The target is a HicB family protein from Nonomuraea cavernae, or possibly one domain of it. Its binding site spans several strands, the neighboring loops, and a helical surface with both acidic and nonpolar side chains.

Target sequence: MTQQISVIIDVTRQDGYWNGIPRDTPGSGAGRTLAELEEELSAIMPLMLGCEPDEVELVYNYTGLPQEVRQDLERFRTLREQRDQIEESLRKIGSRVATRLKKEKVTDEDTGRLLGGLSRQRVGQLRAG

The starting design is a 76-residue minibinder: GLRGLTPEQQRKFLSAQFAIIERKVGPAHRGEPDYPGYKRFYKEQFERDLAVYRALVERNPEYRAAFDRLLALFAE

Predicted complex (target, then binder):
């Protein structure tokens, strides 16, 4: 069983590049892009912690962005998670409806109508899981 | 921390971190547009971590030359 060790990285932006500062460990990284920054920090954090790369999760805290931007980013993330949860609930409910209506001999076309305009192909997909 | 790392793990960390610093602020990069900003950042972080680097280098003397180069670079 693999345990995740979380390393909080405080990220600032300066002169068009990103700086990454681990909060509780030595080490640092920088890059023109966040991908470059992540590449550098991912190379050193497992080594500093004495563990495998897949045992480390880097958690980026963008303290160097304006507060209103950080708040909007958090709201955006939260709304995306809510959307994903709603989509998952729709899949589960749709699967139950499609399964039960199949037993009632309702066509997949009519089931799609009842589900708000889904194609019969989509109904079959929902039933299959 | 240092107490939880073997000497081999310490050397791997030193090698990786020093290589990252050299790729950004080694002398060959002085003409690059990002150099002054990177030097300012890595100097600050090197000074923050200095006690750790000294301890690791004392235990791993093959990294002393690289450490001394970085000390000289950041003293400029």
């Amino acid at each position: 069983m693999t345990q995740q060790i979380s390393v909080i990285i405080d990220v600032t932006r300066q002169d068009g590049y990103w700086n990454g500062i681990p909060r509780d460990t030595p080490g640092s990284g920088a890059g023109r892009t966040l991908a470059e920054l992540e590449e550098e920090l991912s190379a050193i954090m497992p080594l500093m912690l004495g563990c495998e790369p897949d045992e480390v999760e880097l958690v980026y805290n963008y303290t160097g962005l304006p507060q209103e931007v950080r708040q909007d980013l958090e709201r955006f993330r939260t709304l995306r998670e809510q959307r994903d949860q709603i989509e998952e609930s729709l899949r589960k409910i749709g699967s139950r409806v499609a399964t039960r209506l199949k037993k009632e001999k309702v066509t997949d076309e009519d089931t799609g109508r009842l589900l708000g305009g889904l194609s019969r192909q989509r109904v079959g997909q929902l039933r299959a899981g | 921390g240092l107490r939880g790392l073997t000497p081999e793990q310490q050397r791997k960390f030193l090698s990786a971190q020093f290589a990252i610093i050299e790729r950004k602020v080694g002398p060959a990069h002085r003409g690059e547009p990002d150099y002054p900003g990177y030097k300012r950042f890595y100097k600050e972080q090197f000074e923050r971590d200095l006690a750790v680097y000294r301890a690791l280098v004392e235990r791993n003397p093959e990294y002393r030359a690289a450490f001394d180069r970085l000390l000289a670079l950041f003293a400029e």

Both the structures and the binding outcomes here are computed predictions, not measurements. In the starting complex, binder helix 1 lies against the target's acidic E36 and E40 and nonpolar L47 and M48. Binder helix 2 crosses the target strands bearing Y17 and A30 and reaches the loop around P26. Each trial mutates the best design so far, called the incumbent, and is compared with it.

Trial 1 combines L5V, Q9I, R23L and F41A, and the variant is predicted to bind far worse. Binder F41 had covered target N19, I21 and S28 through A30, and binder L5 had rested on target M48, while the other two residues only grazed the surface. Alanine gives up a broad aromatic face, but the variant cannot be placed reliably on the target, and no single mutation can be blamed.

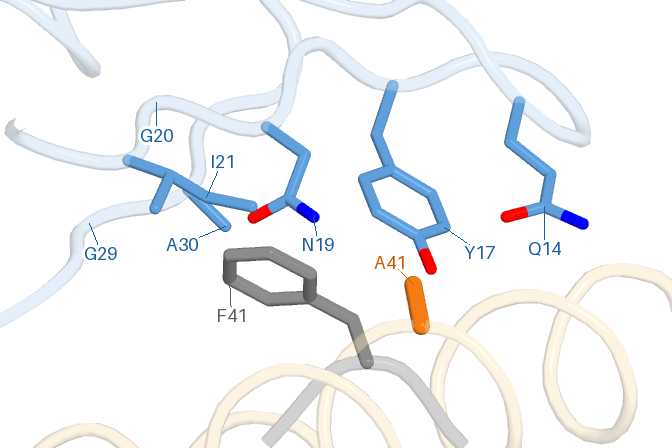
F41A is shown near target Y17, N19, I21 and A30, with the old side chain gray, the new one orange and target residues blue. In every panel, a dashed line is a polar contact in that particular model; some don't hold up in repeat predictions, and the text doesn't count them.

In trial 2, Y42S decreases predicted affinity. The binder's tyrosine had lain against target G29 and A30, hydrogen bonding to the A30 backbone and to E40. Serine keeps a hydroxyl but offers little reach or nonpolar surface, which may explain the loss, although the model settles on no clear binding arrangement.

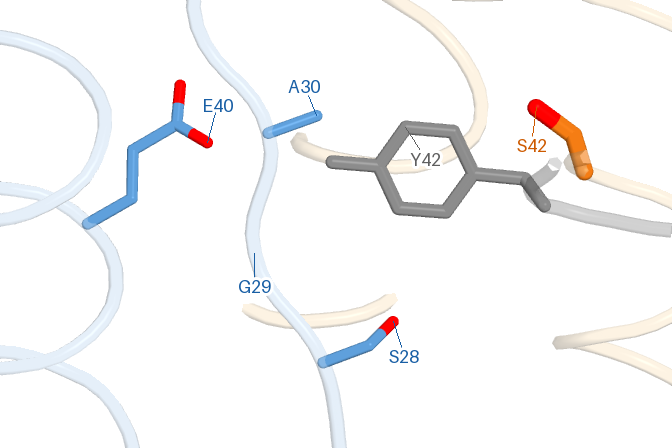
Y42S is shown with target S28, G29, A30 and E40.

Trial 3 introduces Q17I, D34W, G37L and F41S, giving a much poorer predicted binder. Binder Q17 had hydrogen bonded to the backbone of target S28, D34 had paired with target R32, the G37 backbone had bonded to target Y17, and F41 had covered the strands. Polar pairing and packing are probably disturbed together, but the new complex is too uncertain to show how.

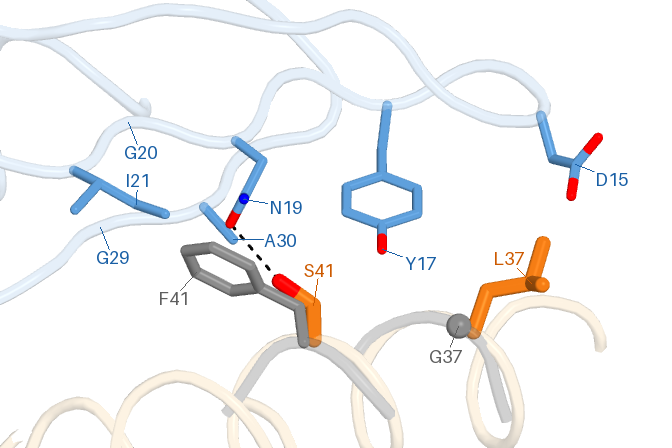
F41S and G37L appear beside target Y17, N19, I21 and A30.

Trial 4 makes A16R, Y38K, Y42R and R48V, and predicted affinity decreases sharply. The binder's tyrosines had covered target Y17, G29 and A30, its R48 had bonded to the backbone of target P22 and G27, and its A16 had brushed target I44 and L47. No dependable complex emerges. Placing positive charges against largely nonpolar surfaces is one plausible cost.

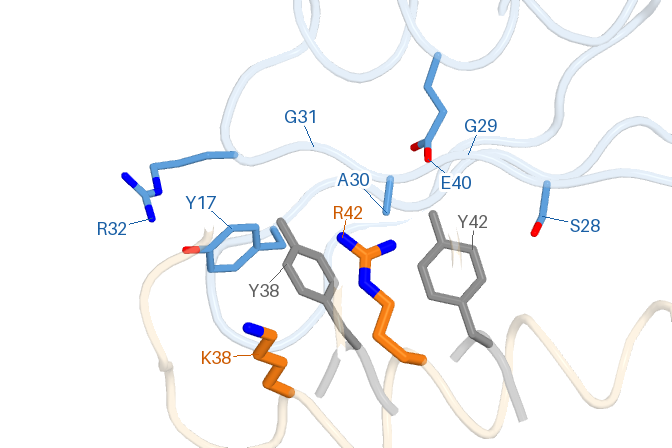
Y42R and Y38K are drawn with target Y17, A30, R32 and E40.

Trial 5, R23K, leaves predicted affinity about the same. The binder's arginine made only marginal contact with target E40, and lysine finds no lasting partner, which suggests a peripheral position. A backbone hydrogen bond from binder Y38 to target Y17 also disappears at no evident cost. The mutation is not kept.

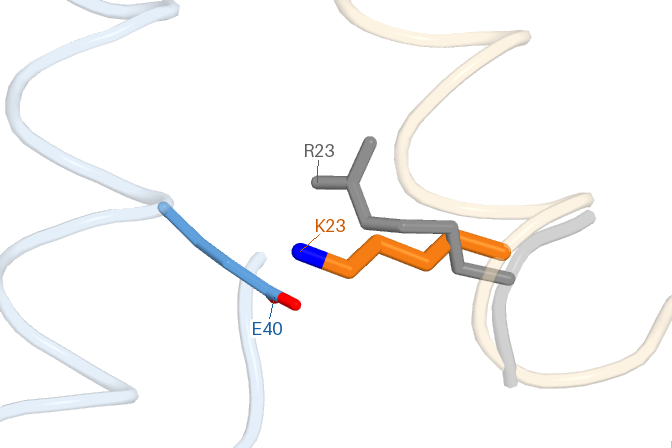
R23K is shown with target E40.

With A16L, K24L, D49N and Y53W, the trial 6 variant is predicted to bind much worse. Binder K24 had formed salt bridges with target E36 and E40 and a hydrogen bond to the A30 backbone, while binder D49 had engaged target P26 and G27. Binder A16 and Y53 had little or no contact. Losing the lysine's charge is a likely cost, but the variant's position is unresolved and the mutations are confounded.

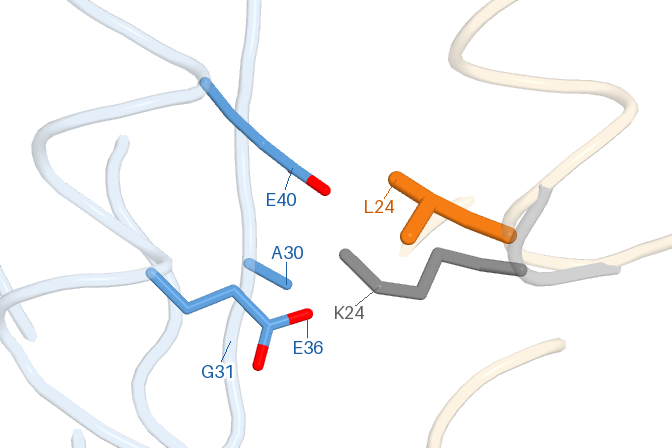
K24L is shown near target A30, E36 and E40, with the variant laid onto the incumbent's pose.

Trial 7 brings together F13I, A16V, I20R and D49L, a set expected to reduce affinity. Binder F13 had nestled among target P26, L47 and M48, with binder A16 at the edge of that patch and binder I20 against target E40. Leucine at binder position 49 has no side-chain group to bond to the target G27 backbone as aspartate can. Without a trustworthy complex, the cause remains open.

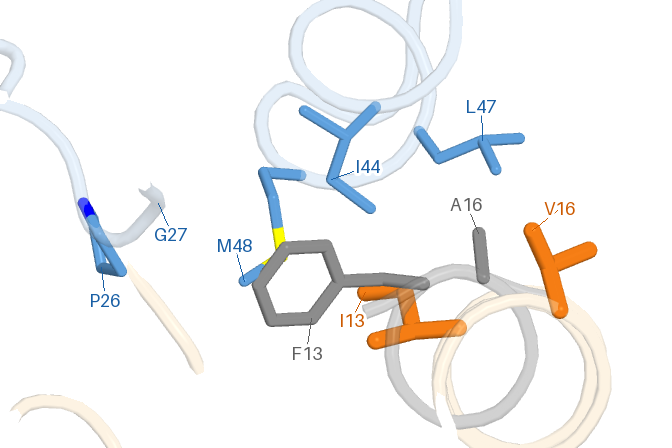
F13I and A16V appear with target P26, I44, L47 and M48.

Trial 8 tests K24L alone, and predicted affinity decreases greatly. Leucine can neither pair with target E36 and E40 nor donate a side-chain hydrogen bond to the A30 backbone, and the binder no longer docks convincingly. The lysine therefore appears to be an anchor, and its loss could be enough to explain trial 6. The starting design remains the incumbent.

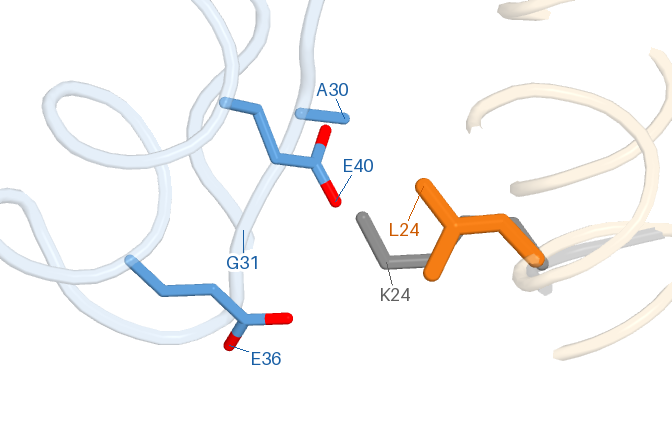
K24L is superimposed on the incumbent's pose beside target A30, G31, E36 and E40.

Trial 9 makes Q17R, and the variant is predicted to bind better. Arginine preserves the glutamine's hydrogen bond to the backbone of target S28, adds a salt bridge with E40 and lies against I44. Its long hydrocarbon stem and charged tip seem well suited to a spot where nonpolar and acidic surfaces meet. Other contacts shift: binder Y38 gains target G31, for example, while binder L5 leaves target M48. Q17R is carried forward.

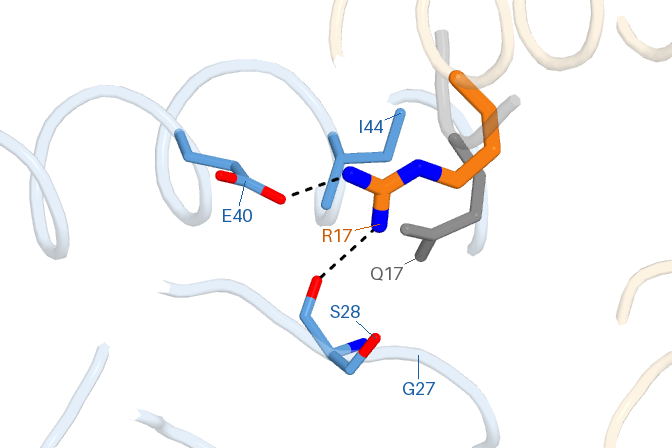
Q17R is shown with target G27, S28, E40 and I44.

In trial 10, Y42V increases predicted affinity. The tyrosine had packed against and hydrogen bonded to target A30 and E40, whereas valine just brushes A30, so the direct contacts do not explain the gain. The interface may settle differently around the smaller residue: binder I20 now meets target I44 and binder F41 reaches target Q14 and W18, though binder G37 and Y38 lose hydrogen bonds. Valine is less polar than the serine of trial 2, but that variant also lacked R17, so the comparison is imperfect. Y42V joins the incumbent.

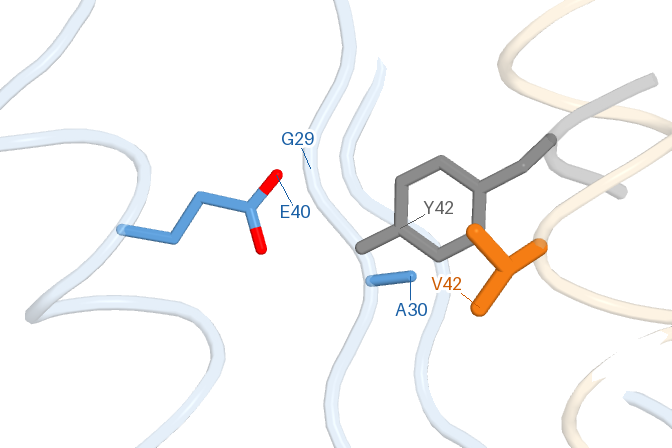
Y42V is drawn beside target G29, A30 and E40.

Trial 11, Q9H, is expected to hurt binding. The binder's glutamine had skimmed target G50, and histidine sits more fully against it. The contacts offer no explanation for the decline, a reminder that added contact need not be favorable.

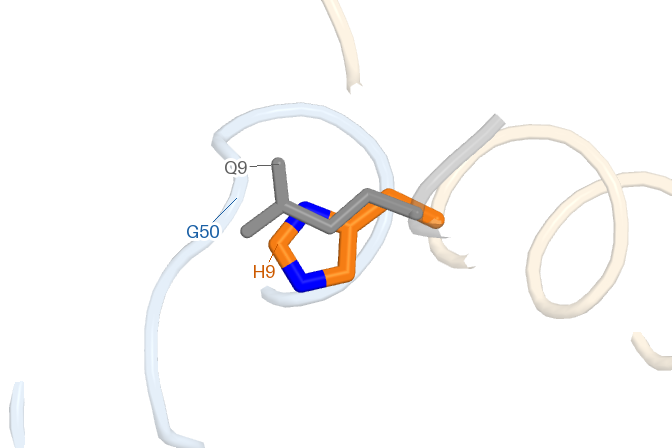
Q9H appears next to target G50.

Trial 12 makes Y38F, with essentially no change in predicted affinity. Like tyrosine, phenylalanine rests on target Y17, G31 and R32, and its backbone also forms a hydrogen bond to Y17. The ring thus seems to matter more than the hydroxyl. The incumbent retains tyrosine.

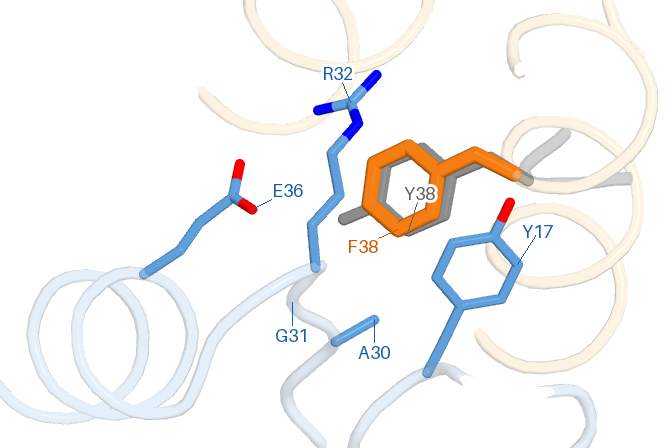
Y38F is shown with target Y17, G31 and R32.

In trial 13, Y38D yields a far poorer predicted binder. Aspartate still touches target Y17, hydrogen bonds to it and forms a salt bridge with target R32, but the ring's packing on G31 and R32 is gone. Binder E32 also loses its own salt bridge to that arginine, and binder F41 leaves target W18. The mutation appears to trade one ion pair for another while giving up aromatic surface.

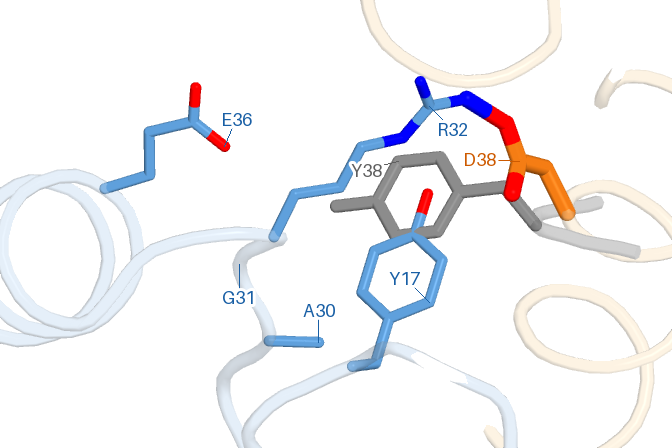
Y38D is drawn with target Y17, G31, R32 and E36.

The trial 14 variant, D49E, is predicted to bind about as well as the incumbent. The longer side chain stays against target G27 but moves its hydrogen bonding from the G27 backbone to S28. Binder R17 and Q45 also gain bonds to target S28. Such bonds may do little more than replace bonds to water, and the mutation is not kept.

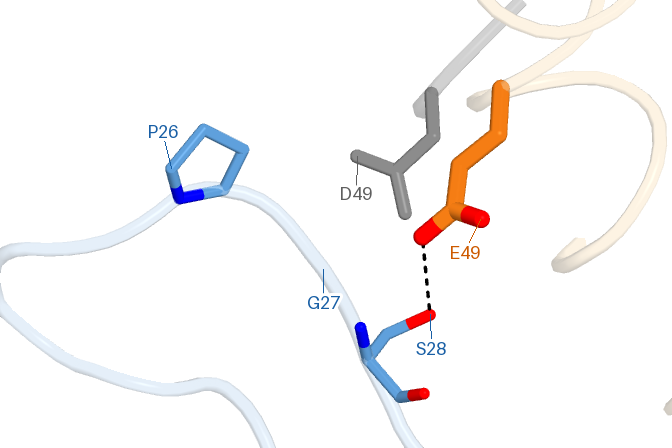
D49E appears beside target P26, G27 and S28.

Trial 15 introduces V42F, which is expected to reduce affinity greatly. Valine had only lightly touched target A30, and with phenylalanine no credible complex forms. The new ring restores most of the original tyrosine's bulk without its hydrogen-bonding hydroxyl. A large side chain may be tolerable here only if it satisfies the nearby polar groups.

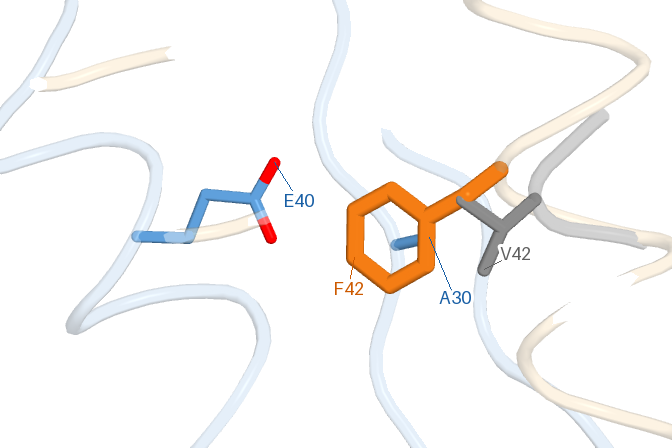
V42F is shown near target A30 and E40, with the variant overlaid on the incumbent's pose.

Trial 16 makes D34E in the loop between binder helices 1 and 2, and predicted affinity decreases steeply. Both acids form a salt bridge with target R32, while elsewhere binder I20 loses contact with target I44. The extra methylene may shift how the binder sits, but the contacts hardly account for so large an effect.

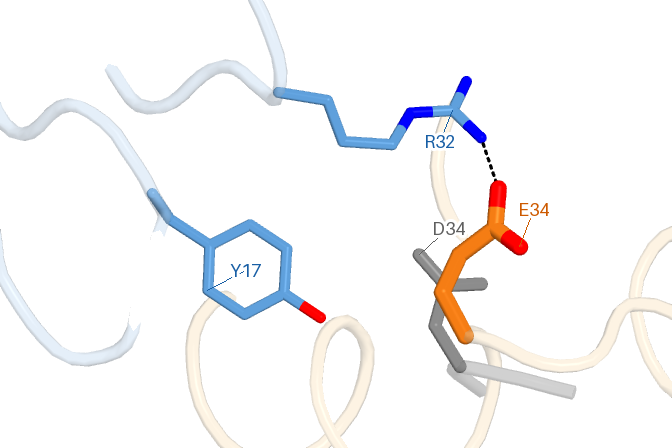
D34E is shown with target Y17 and R32.

Trial 17 combines F13M, E32D, Y38F and F41S, producing a better predicted binder. Binder M13 covers target I44, L47 and M48 as phenylalanine did, and binder F38 adds target A30 to its contacts with Y17, G31 and R32. The shorter binder D32 gives up the salt bridge with target R32, and binder S41 retains only target Y17 from the former ring's broad footprint. Elsewhere, binder L2, K24 and Q45 gain packing on target P26, E36 and N19, respectively, while binder R17 and I20 leave target I44.

No one mutation can be credited, and Y38F alone was neutral. The result does show that the F41 ring is dispensable in this setting, which trials 1 and 3 could not reveal. All four mutations are carried forward.

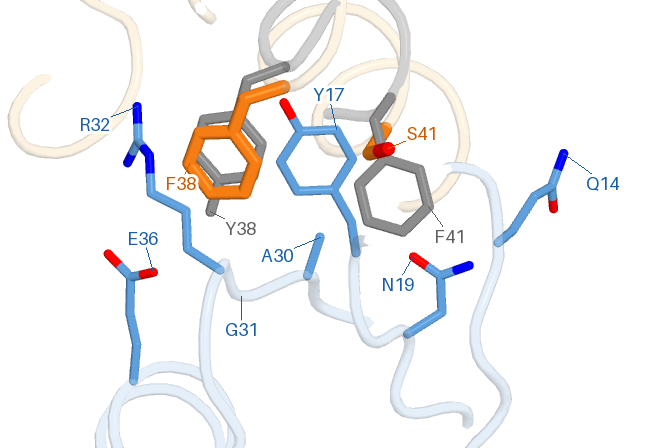
Y38F and F41S are drawn with target Q14, Y17, N19, A30 and R32.

In trial 18, F38Q is expected to hurt binding severely. The binder's phenylalanine had spread across target Y17, A30, G31 and R32, and the glutamine variant finds no well-defined placement. A flexible polar side chain is probably a poor substitute for a flat ring here, in agreement with Y38D.

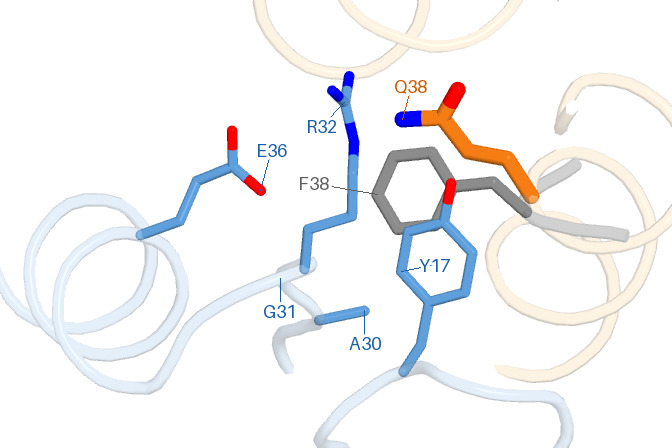
F38Q is shown with target Y17, A30, G31 and R32.

The best design overall is the trial 17 variant, which carries F13M, Q17R, E32D, Y38F, F41S and Y42V. Its interface is modeled with confidence, and it is predicted to bind far better than the starting design.

Final sequence: GLRGLTPEQQRKMLSARFAIIERKVGPAHRGDPDYPGFKRSVKEQFERDLAVYRALVERNPEYRAAFDRLLALFAE

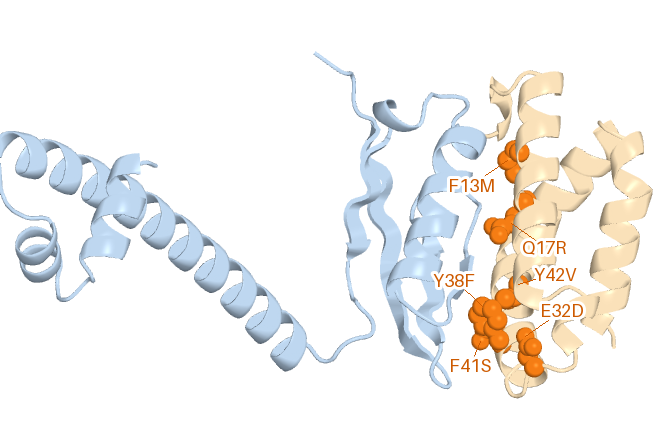
The final complex is shown with the target pale blue, the binder pale orange and the side chains that differ from the start as orange spheres.

Against this target, the predictions favor positive charge on binder helix 1 facing the acidic patch. Binder K24 pairs with target E40 and bonds to the A30 backbone, and binder R17 engages the same glutamate. On helix 2 they favor an aromatic ring at position 38, either phenylalanine or tyrosine, over target Y17, G31 and R32. With R17 present, they prefer compact, nonpolar valine at binder position 42.

Around these positions, the favored designs place methionine or phenylalanine at binder position 13 against target I44, L47 and M48, and aspartate at binder position 34 opposite target R32. Either aspartate or glutamate serves at binder position 49, bonding to the target loop at G27 or S28. Binder position 41 can be small, at least alongside the other final mutations.

The predictions disfavor leucine in place of binder K24, aspartate or glutamine at position 38, serine or phenylalanine at 42, and histidine at 9. They also disfavor lengthening binder D34 to glutamate, even though its charge and salt bridge are preserved.